The surface covered here is a helix and an adjoining loop on the BRCT domain of DNA ligase from Chlorobium phaeovibrioides. The binder is a 122-residue nanobody, and both chains are numbered sequentially, without an antibody scheme. All structures and binding outcomes are computed rather than measured, and may be mistaken.

Target sequence: LVNTNFEGLTVVFTGGLQRHDRSSAGELVVARGGIVVSTVSKKTGLVVAGKEAGSKLEKARKLGLRIITEDEFDALL

Starting nanobody, the first working design: QVQLVESGGGLVQPGGSLRLSCAASGRTFSLSSFYAMAWFRQAPGQGLEAVATILIRGGRTYYADSVKGRFTISRDNSKNTLYLQMNSLRAEDTAVYYCAALLWRDDDKDYWGQGTLVTVSS

Folding the sequences together gives this model.
């Protein structure tokens, strides 16, 4: 692993990222011990919200999940 | 399209073992289409929990803390089959277990099986 900053986390991306395409962002998560899924649930550890994030962001807010911006995501790499 | 079919669930006593299988079938099953396969579970009244994951490239595995040391995920590429070996089972492992094939995309196109029930009870 590159590091363990996402270890144990299930990560969902929603919206468009400025500095990453979706597959490269996912690889960054996996290299750091996380997994990427397409579905938000109570068990989701982290939601990364880019531009024009949609219904997944609203679901994450309703569930009280940890939501970060792309800048915050980059700071965790 | 990929179809995933779980099997091997059932009733087992605490401390027992069970092996789940997930057969992948359907149209062309390309490993480059998925980054990982995984087992999830859902207990009554709970959301889905990722239990174990295996990456298609490199074979690295990930486990939920609640199952580390007890569960083992593995693949048989020649049979397109994913396994979950569950040892030292506990009542809290009771759940419907789902096999999943995970994609990089964010558009809810991960593939899921129908689930297999595991009940751990005396």

The first variant changes leucine 55 to asparagine in CDR2, where the leucine rests against target Val30. Its predicted engagement with the target fades. No reliable pose emerges, but a polar amide is plausibly a poor partner for valine.

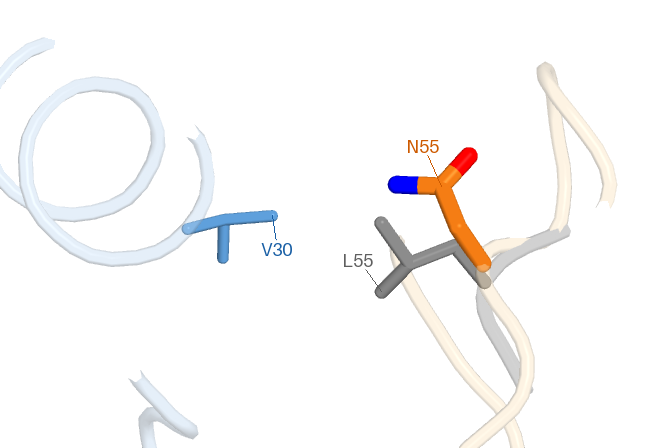
Leucine 55 to asparagine beside target Val30, with the old side chain gray, the new one orange and the target blue. In every panel, a dashed line is a polar contact in that particular model; only those that persist from model to model count as bonds in the text.

In CDR3, binder Leu102 leans on target Val37. Once leucine 102 to valine is in the sequence, affinity is expected to be far lower. The pose is uncertain, though the shorter side chain may fail to reach the target.

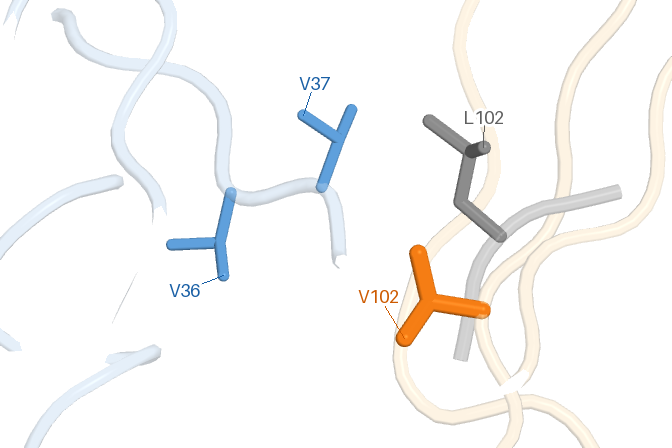
Leucine 102 to valine, with target Val36 and Val37.

Tyrosine 35 to tryptophan alters a CDR1 residue that contacts target Val30 and Val36 and hydrogen-bonds to the latter's backbone. In the prediction, this variant binds less strongly than the working design. Its placement is unresolved; extra bulk or the missing hydroxyl could be responsible.

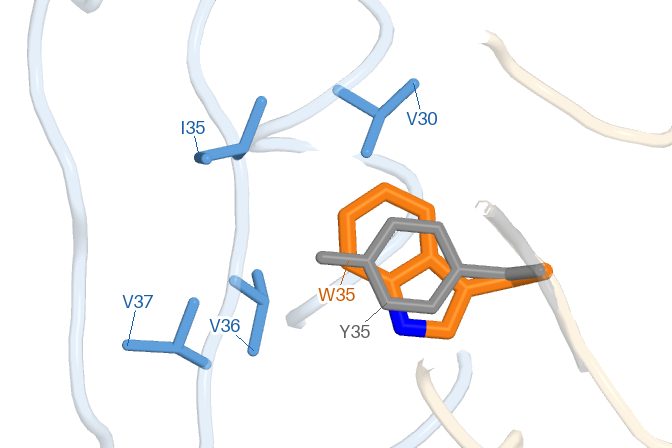
Tyrosine 35 to tryptophan, laid onto the earlier pose, with target Val30, Ile35, Val36 and Val37.

Binder Arg60, in CDR2, lies against target Leu1. Changing arginine 60 to lysine gives a computed gain in affinity and is carried forward. The lysine holds no lasting contact, but the pose shifts: binder Tyr35 gains target Ser23 and Gly26, and binder Phe40 meets target Ile35, while binder Glu49 and Trp104 lose contacts. The benefit may come from this reseating.

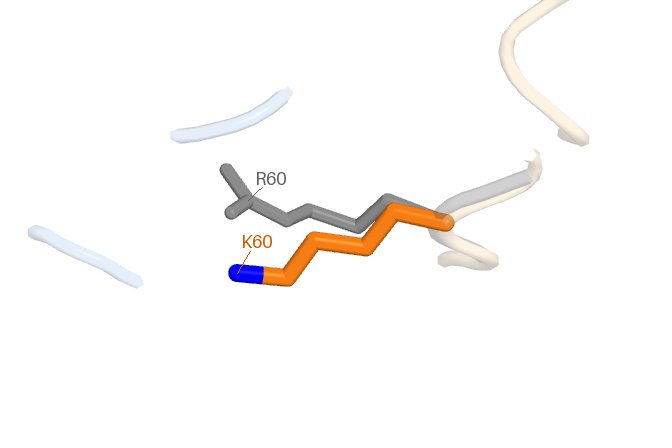
Arginine 60 to lysine, with the earlier binder laid onto the variant's pose.

Arginine 105 to serine shortens a CDR3 residue that grazes target Phe13 and Ser38. Under this replacement, modelled binding is worse. The serine brushes target Arg22 and Ser38, and binder Trp104 gains helix contacts while Tyr35 and Thr53 lose some, suggesting an indirect cost.

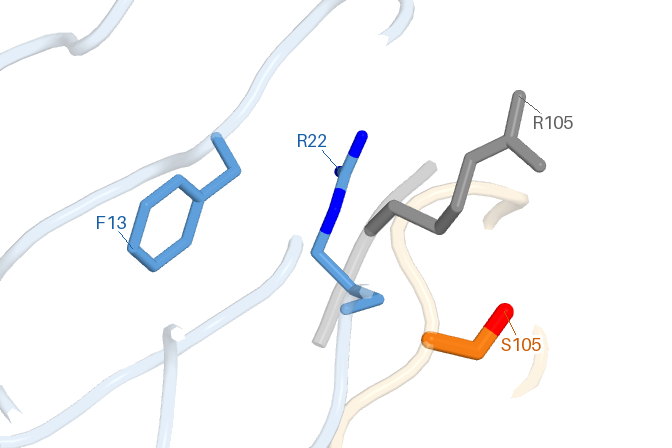
Arginine 105 to serine, with target Phe13 and Arg22.

Leucine 103 to tryptophan enlarges a CDR3 residue that scarcely reaches target Val36. Introducing it greatly increases predicted affinity, and the variant becomes the working design. The indole settles against target Phe13, Arg22, Ala25 and Val36, probably filling space that leucine leaves open. Binder Arg57 also gains a salt bridge to target Asp21, although binder Trp104 loses contacts.

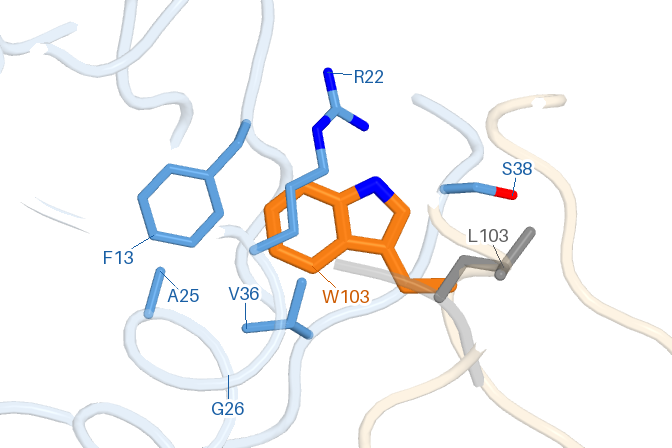
Leucine 103 to tryptophan among target Phe13, Arg22, Ala25 and Val36.

Tyrosine 62 to leucine removes a CDR2 ring lying on target Leu1, Val30 and Ala31. Modelled engagement fades sharply. The leucine only skims target Gly34 and the pose moves, so the broad ring may help hold the binder's orientation.

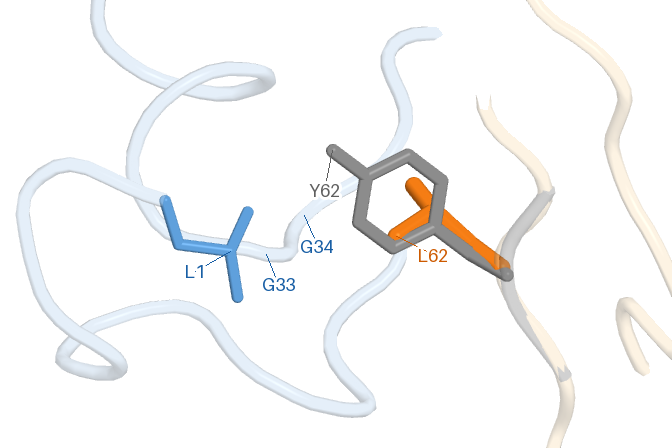
Tyrosine 62 to leucine, with the earlier binder laid onto the variant's pose near target Leu1, Gly33 and Gly34.

Binder Lys109, in CDR3, makes marginal contact with target Ser38. With lysine 109 to leucine in place, expected affinity is much lower. Leucine makes the same marginal contact, and binder Asp106 gains a backbone hydrogen bond to target Lys56. The contacts do not explain the loss.

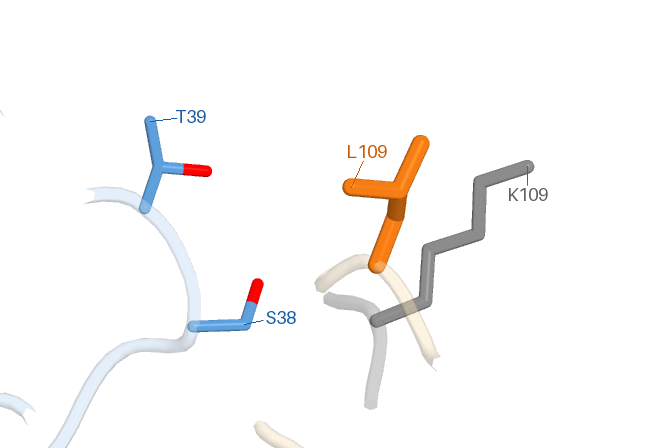
Lysine 109 to leucine, with target Ser38 and Thr39.

Tryptophan 103 to aspartate replaces the ring seated against target Phe13, Arg22, Ala25 and Val36. The variant is predicted to bind far less strongly than the working design. Aspartate finds no stable contact, presumably being too short and polar for this largely hydrophobic patch.

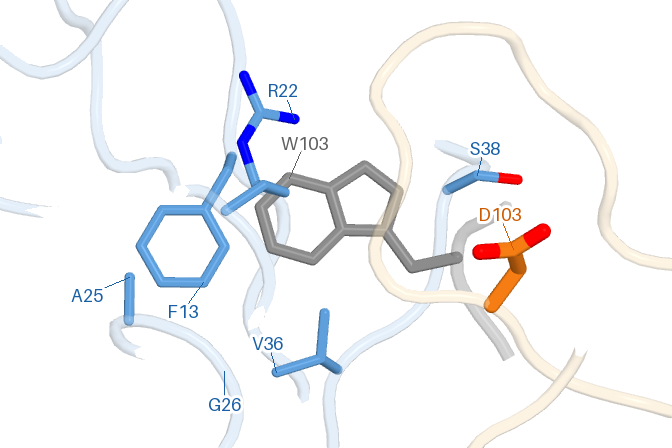
Tryptophan 103 to aspartate among target Phe13, Arg22, Ala25 and Val36.

In CDR3, binder Asp110 sits against target Val37 and Ser38, hydrogen-bonding to the serine's backbone and side chain. Changing aspartate 110 to glutamate brings a large computed loss in affinity. No dependable pose results, but since charge is conserved, added length is the likely difficulty.

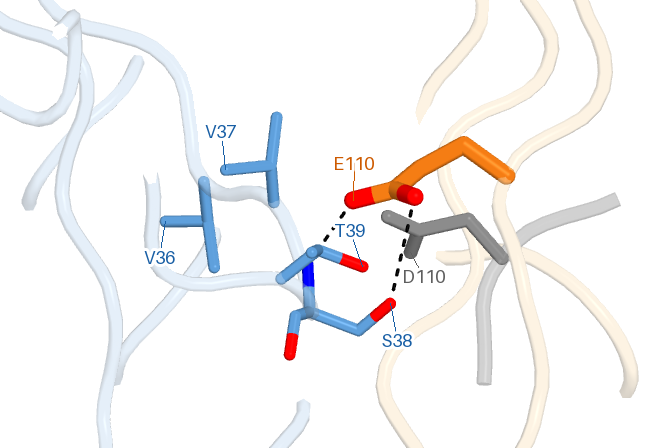
Aspartate 110 to glutamate, with target Val36, Val37, Ser38 and Thr39.

Tyrosine 35 to asparagine removes a ring that now spans target Ser23, Gly26, Val30 and Val36, still bonded to the Val36 backbone. Predicted binding is far worse under this replacement. Asparagine merely brushes target Ser23, the pose shifts, and binder Leu55 and Arg57 lose contacts. The tyrosine apparently helps seat its neighbours.

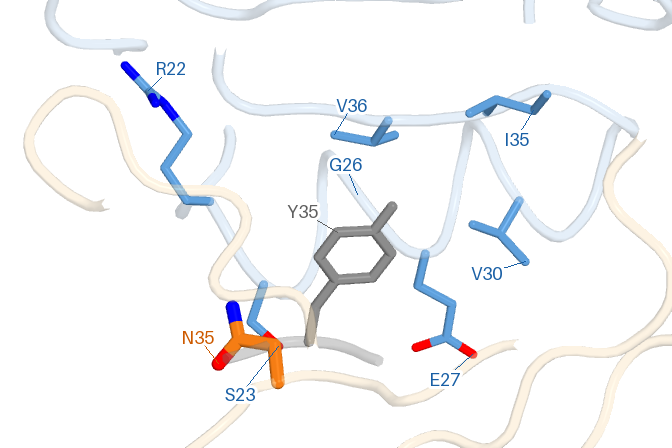
Tyrosine 35 to asparagine, with target Ser23, Gly26, Val30 and Val36.

Tryptophan 104 to serine trims a CDR3 residue that has no persistent target contact in the working design. Introducing it increases modelled affinity, and it is kept. The serine's backbone hydrogen-bonds to target Arg22, and binder Trp103 extends its contact to target Ser38. Shedding idle bulk may let the loop settle closer.

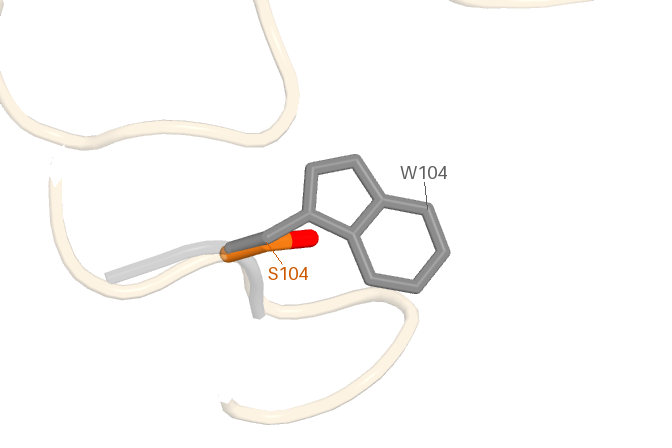
Tryptophan 104 to serine, with no target residue near enough to draw.

Aspartate 110 to glutamate is next made in this new background, where the aspartate retains its contacts with target Val37 and Ser38. Predicted engagement falls steeply. Glutamate touches both and adds a hydrogen bond to target Thr39, but the bond from its own backbone to Ser38 is gone. Exact spacing seems to matter more than an extra partner.

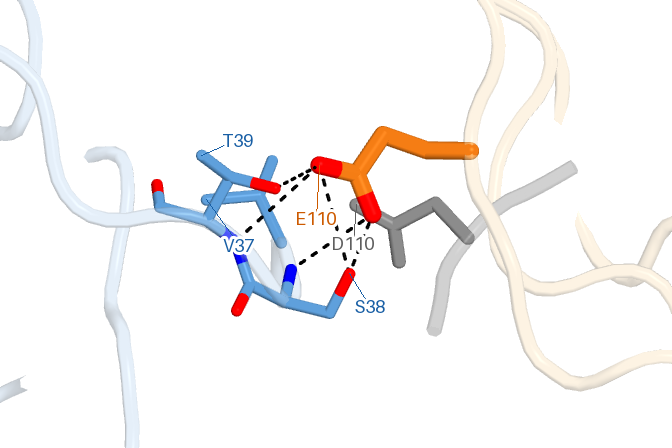
Aspartate 110 to glutamate, with target Val37, Ser38 and Thr39.

Binder Tyr35 now covers target Gly26, Val30 and Val36 and keeps its hydrogen bond. Once tyrosine 35 to asparagine enters this sequence, expected affinity is lower. Asparagine bonds instead to the backbone of target Arg22, while binder Trp103 loses target Ala25. The new bond probably cannot compensate for the ring.

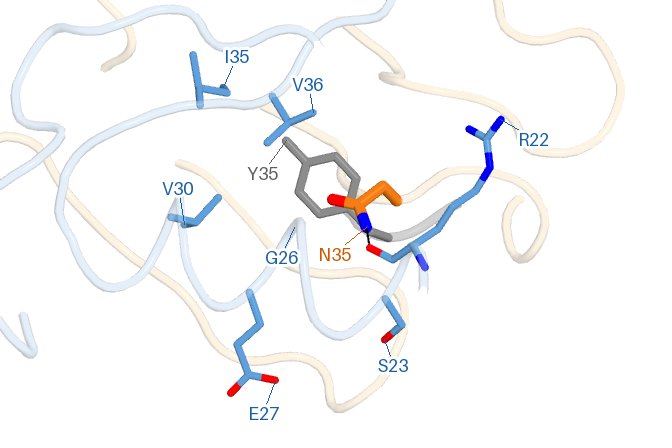
Tyrosine 35 to asparagine, with target Arg22, Gly26, Val30 and Val36.

Arginine 105 to aspartate reverses the charge of a residue that now just reaches target Arg22. The variant is predicted to bind about as strongly as the working design and is not adopted. Aspartate forms a salt bridge with Arg22, but binder Arg57 loses its bridge to target Glu27, and the two changes may cancel.

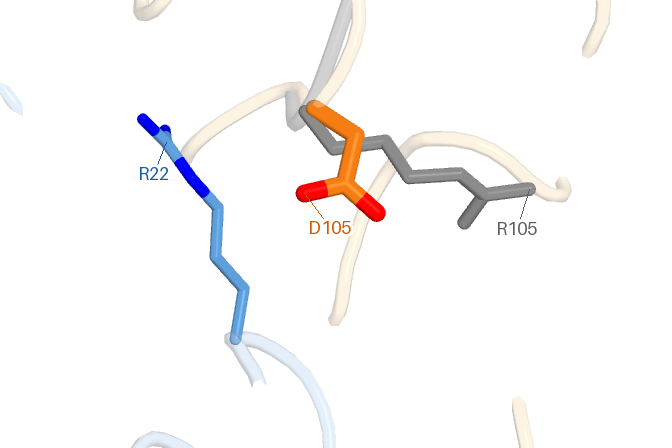
Arginine 105 to aspartate beside target Arg22.

Binder Arg57, in CDR2, pairs with target Glu27 and hydrogen-bonds to target Ser24. Changing arginine 57 to threonine yields essentially no change in computed affinity, so arginine stays. Threonine bonds to target Ser23, perhaps an adequate exchange.

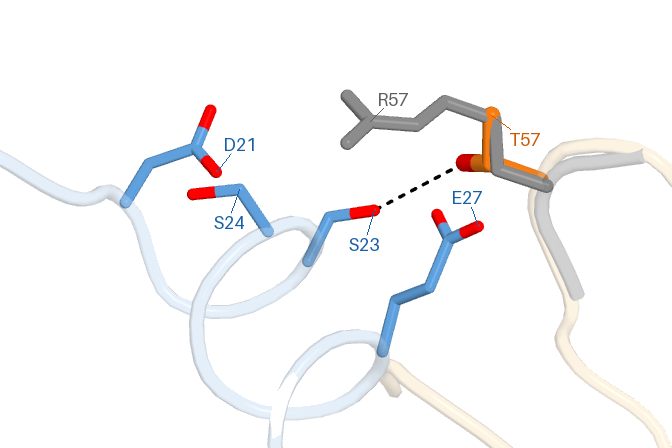
Arginine 57 to threonine, with target Asp21, Ser23, Ser24 and Glu27.

Arginine 105 to glutamine neutralises the residue grazing target Arg22. Modelled binding is practically unaffected, and the working design stands. Glutamine touches Arg22 just as lightly, suggesting that this side chain contributes little in the present background.

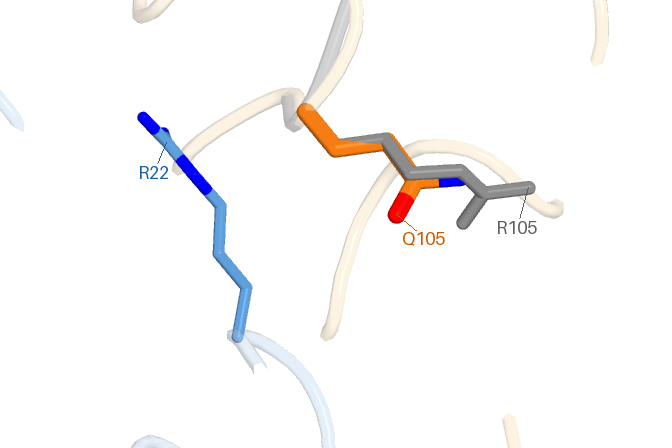
Arginine 105 to glutamine beside target Arg22.

Tryptophan 103 to arginine replaces the ring contacting target Phe13, Arg22, Ala25, Val36 and Ser38. Introducing it decreases predicted affinity. Arginine only skims Val36, and binder Asp108 loses salt bridges to target Arg22 and Lys56. A flexible cation seems a poor substitute for an aromatic face beside these basic residues.

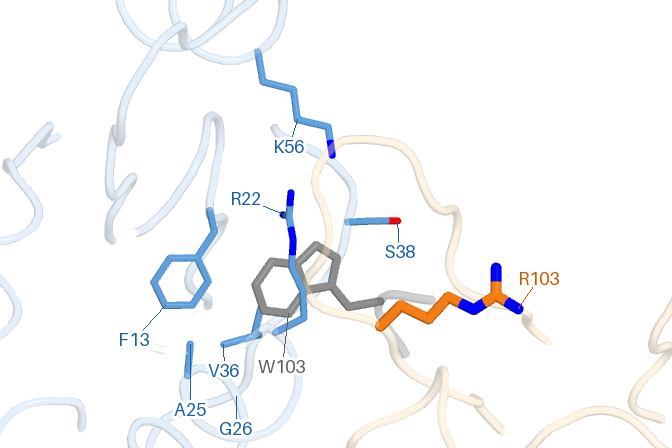
Tryptophan 103 to arginine, with target Phe13, Arg22, Val36 and Lys56.

Arginine 57 to valine puts a nonpolar group where the binder bonds to target Ser24 and Glu27. Predicted engagement remains about steady, and the replacement is not retained. Valine hardly reaches target Ser23, which suggests that polar bonds here are dispensable.

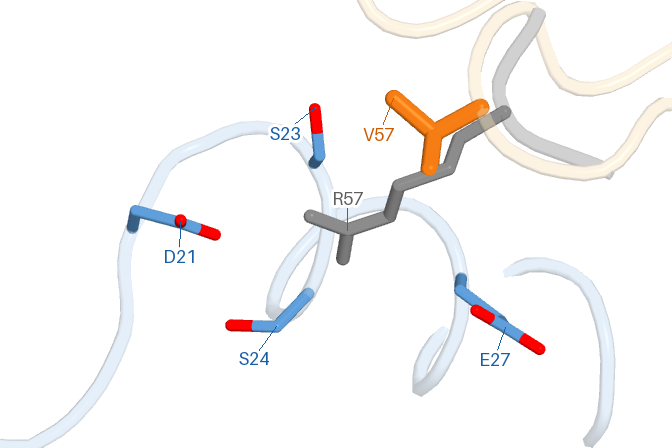
Arginine 57 to valine, with target Asp21, Ser23, Ser24 and Glu27.

The best design overall combines arginine 60 to lysine, leucine 103 to tryptophan and tryptophan 104 to serine. It is predicted to bind far better than the start, with a confidently modelled interface.

Final sequence: QVQLVESGGGLVQPGGSLRLSCAASGRTFSLSSFYAMAWFRQAPGQGLEAVATILIRGGKTYYADSVKGRFTISRDNSKNTLYLQMNSLRAEDTAVYYCAALWSRDDDKDYWGQGTLVTVSS

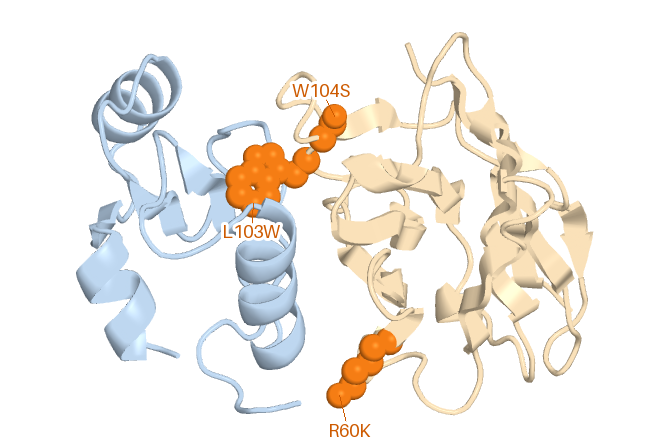
The final complex, with the target pale blue, the binder pale orange and side chains that differ from the start as orange spheres.

Against this target, the predictions favor a binder built around three aromatic residues: Trp103 on the patch around target Phe13 and Val36, Tyr35 reaching from the helix to the backbone of target Val36, and Tyr62 over target Leu1, Val30 and Ala31. Leucines at binder positions 55 and 102 supply further nonpolar contact. Binder Asp110 appears to have the length needed to bond with target Ser38, while binder Asp108, never itself replaced, pairs with target Arg22 and Lys56.

Lysine is preferred to arginine at binder position 60, and serine to tryptophan at 104 once Trp103 is present. Position 57 tolerates threonine or valine, and 105 accepts aspartate or glutamine, although serine there fares worse in an earlier background. The predictions argue against charged residues at 103, asparagine or tryptophan at 35, losing the ring at 62, a polar amide at 55, shortening 102, lengthening 110 and, for reasons the contacts leave open, leucine at 109.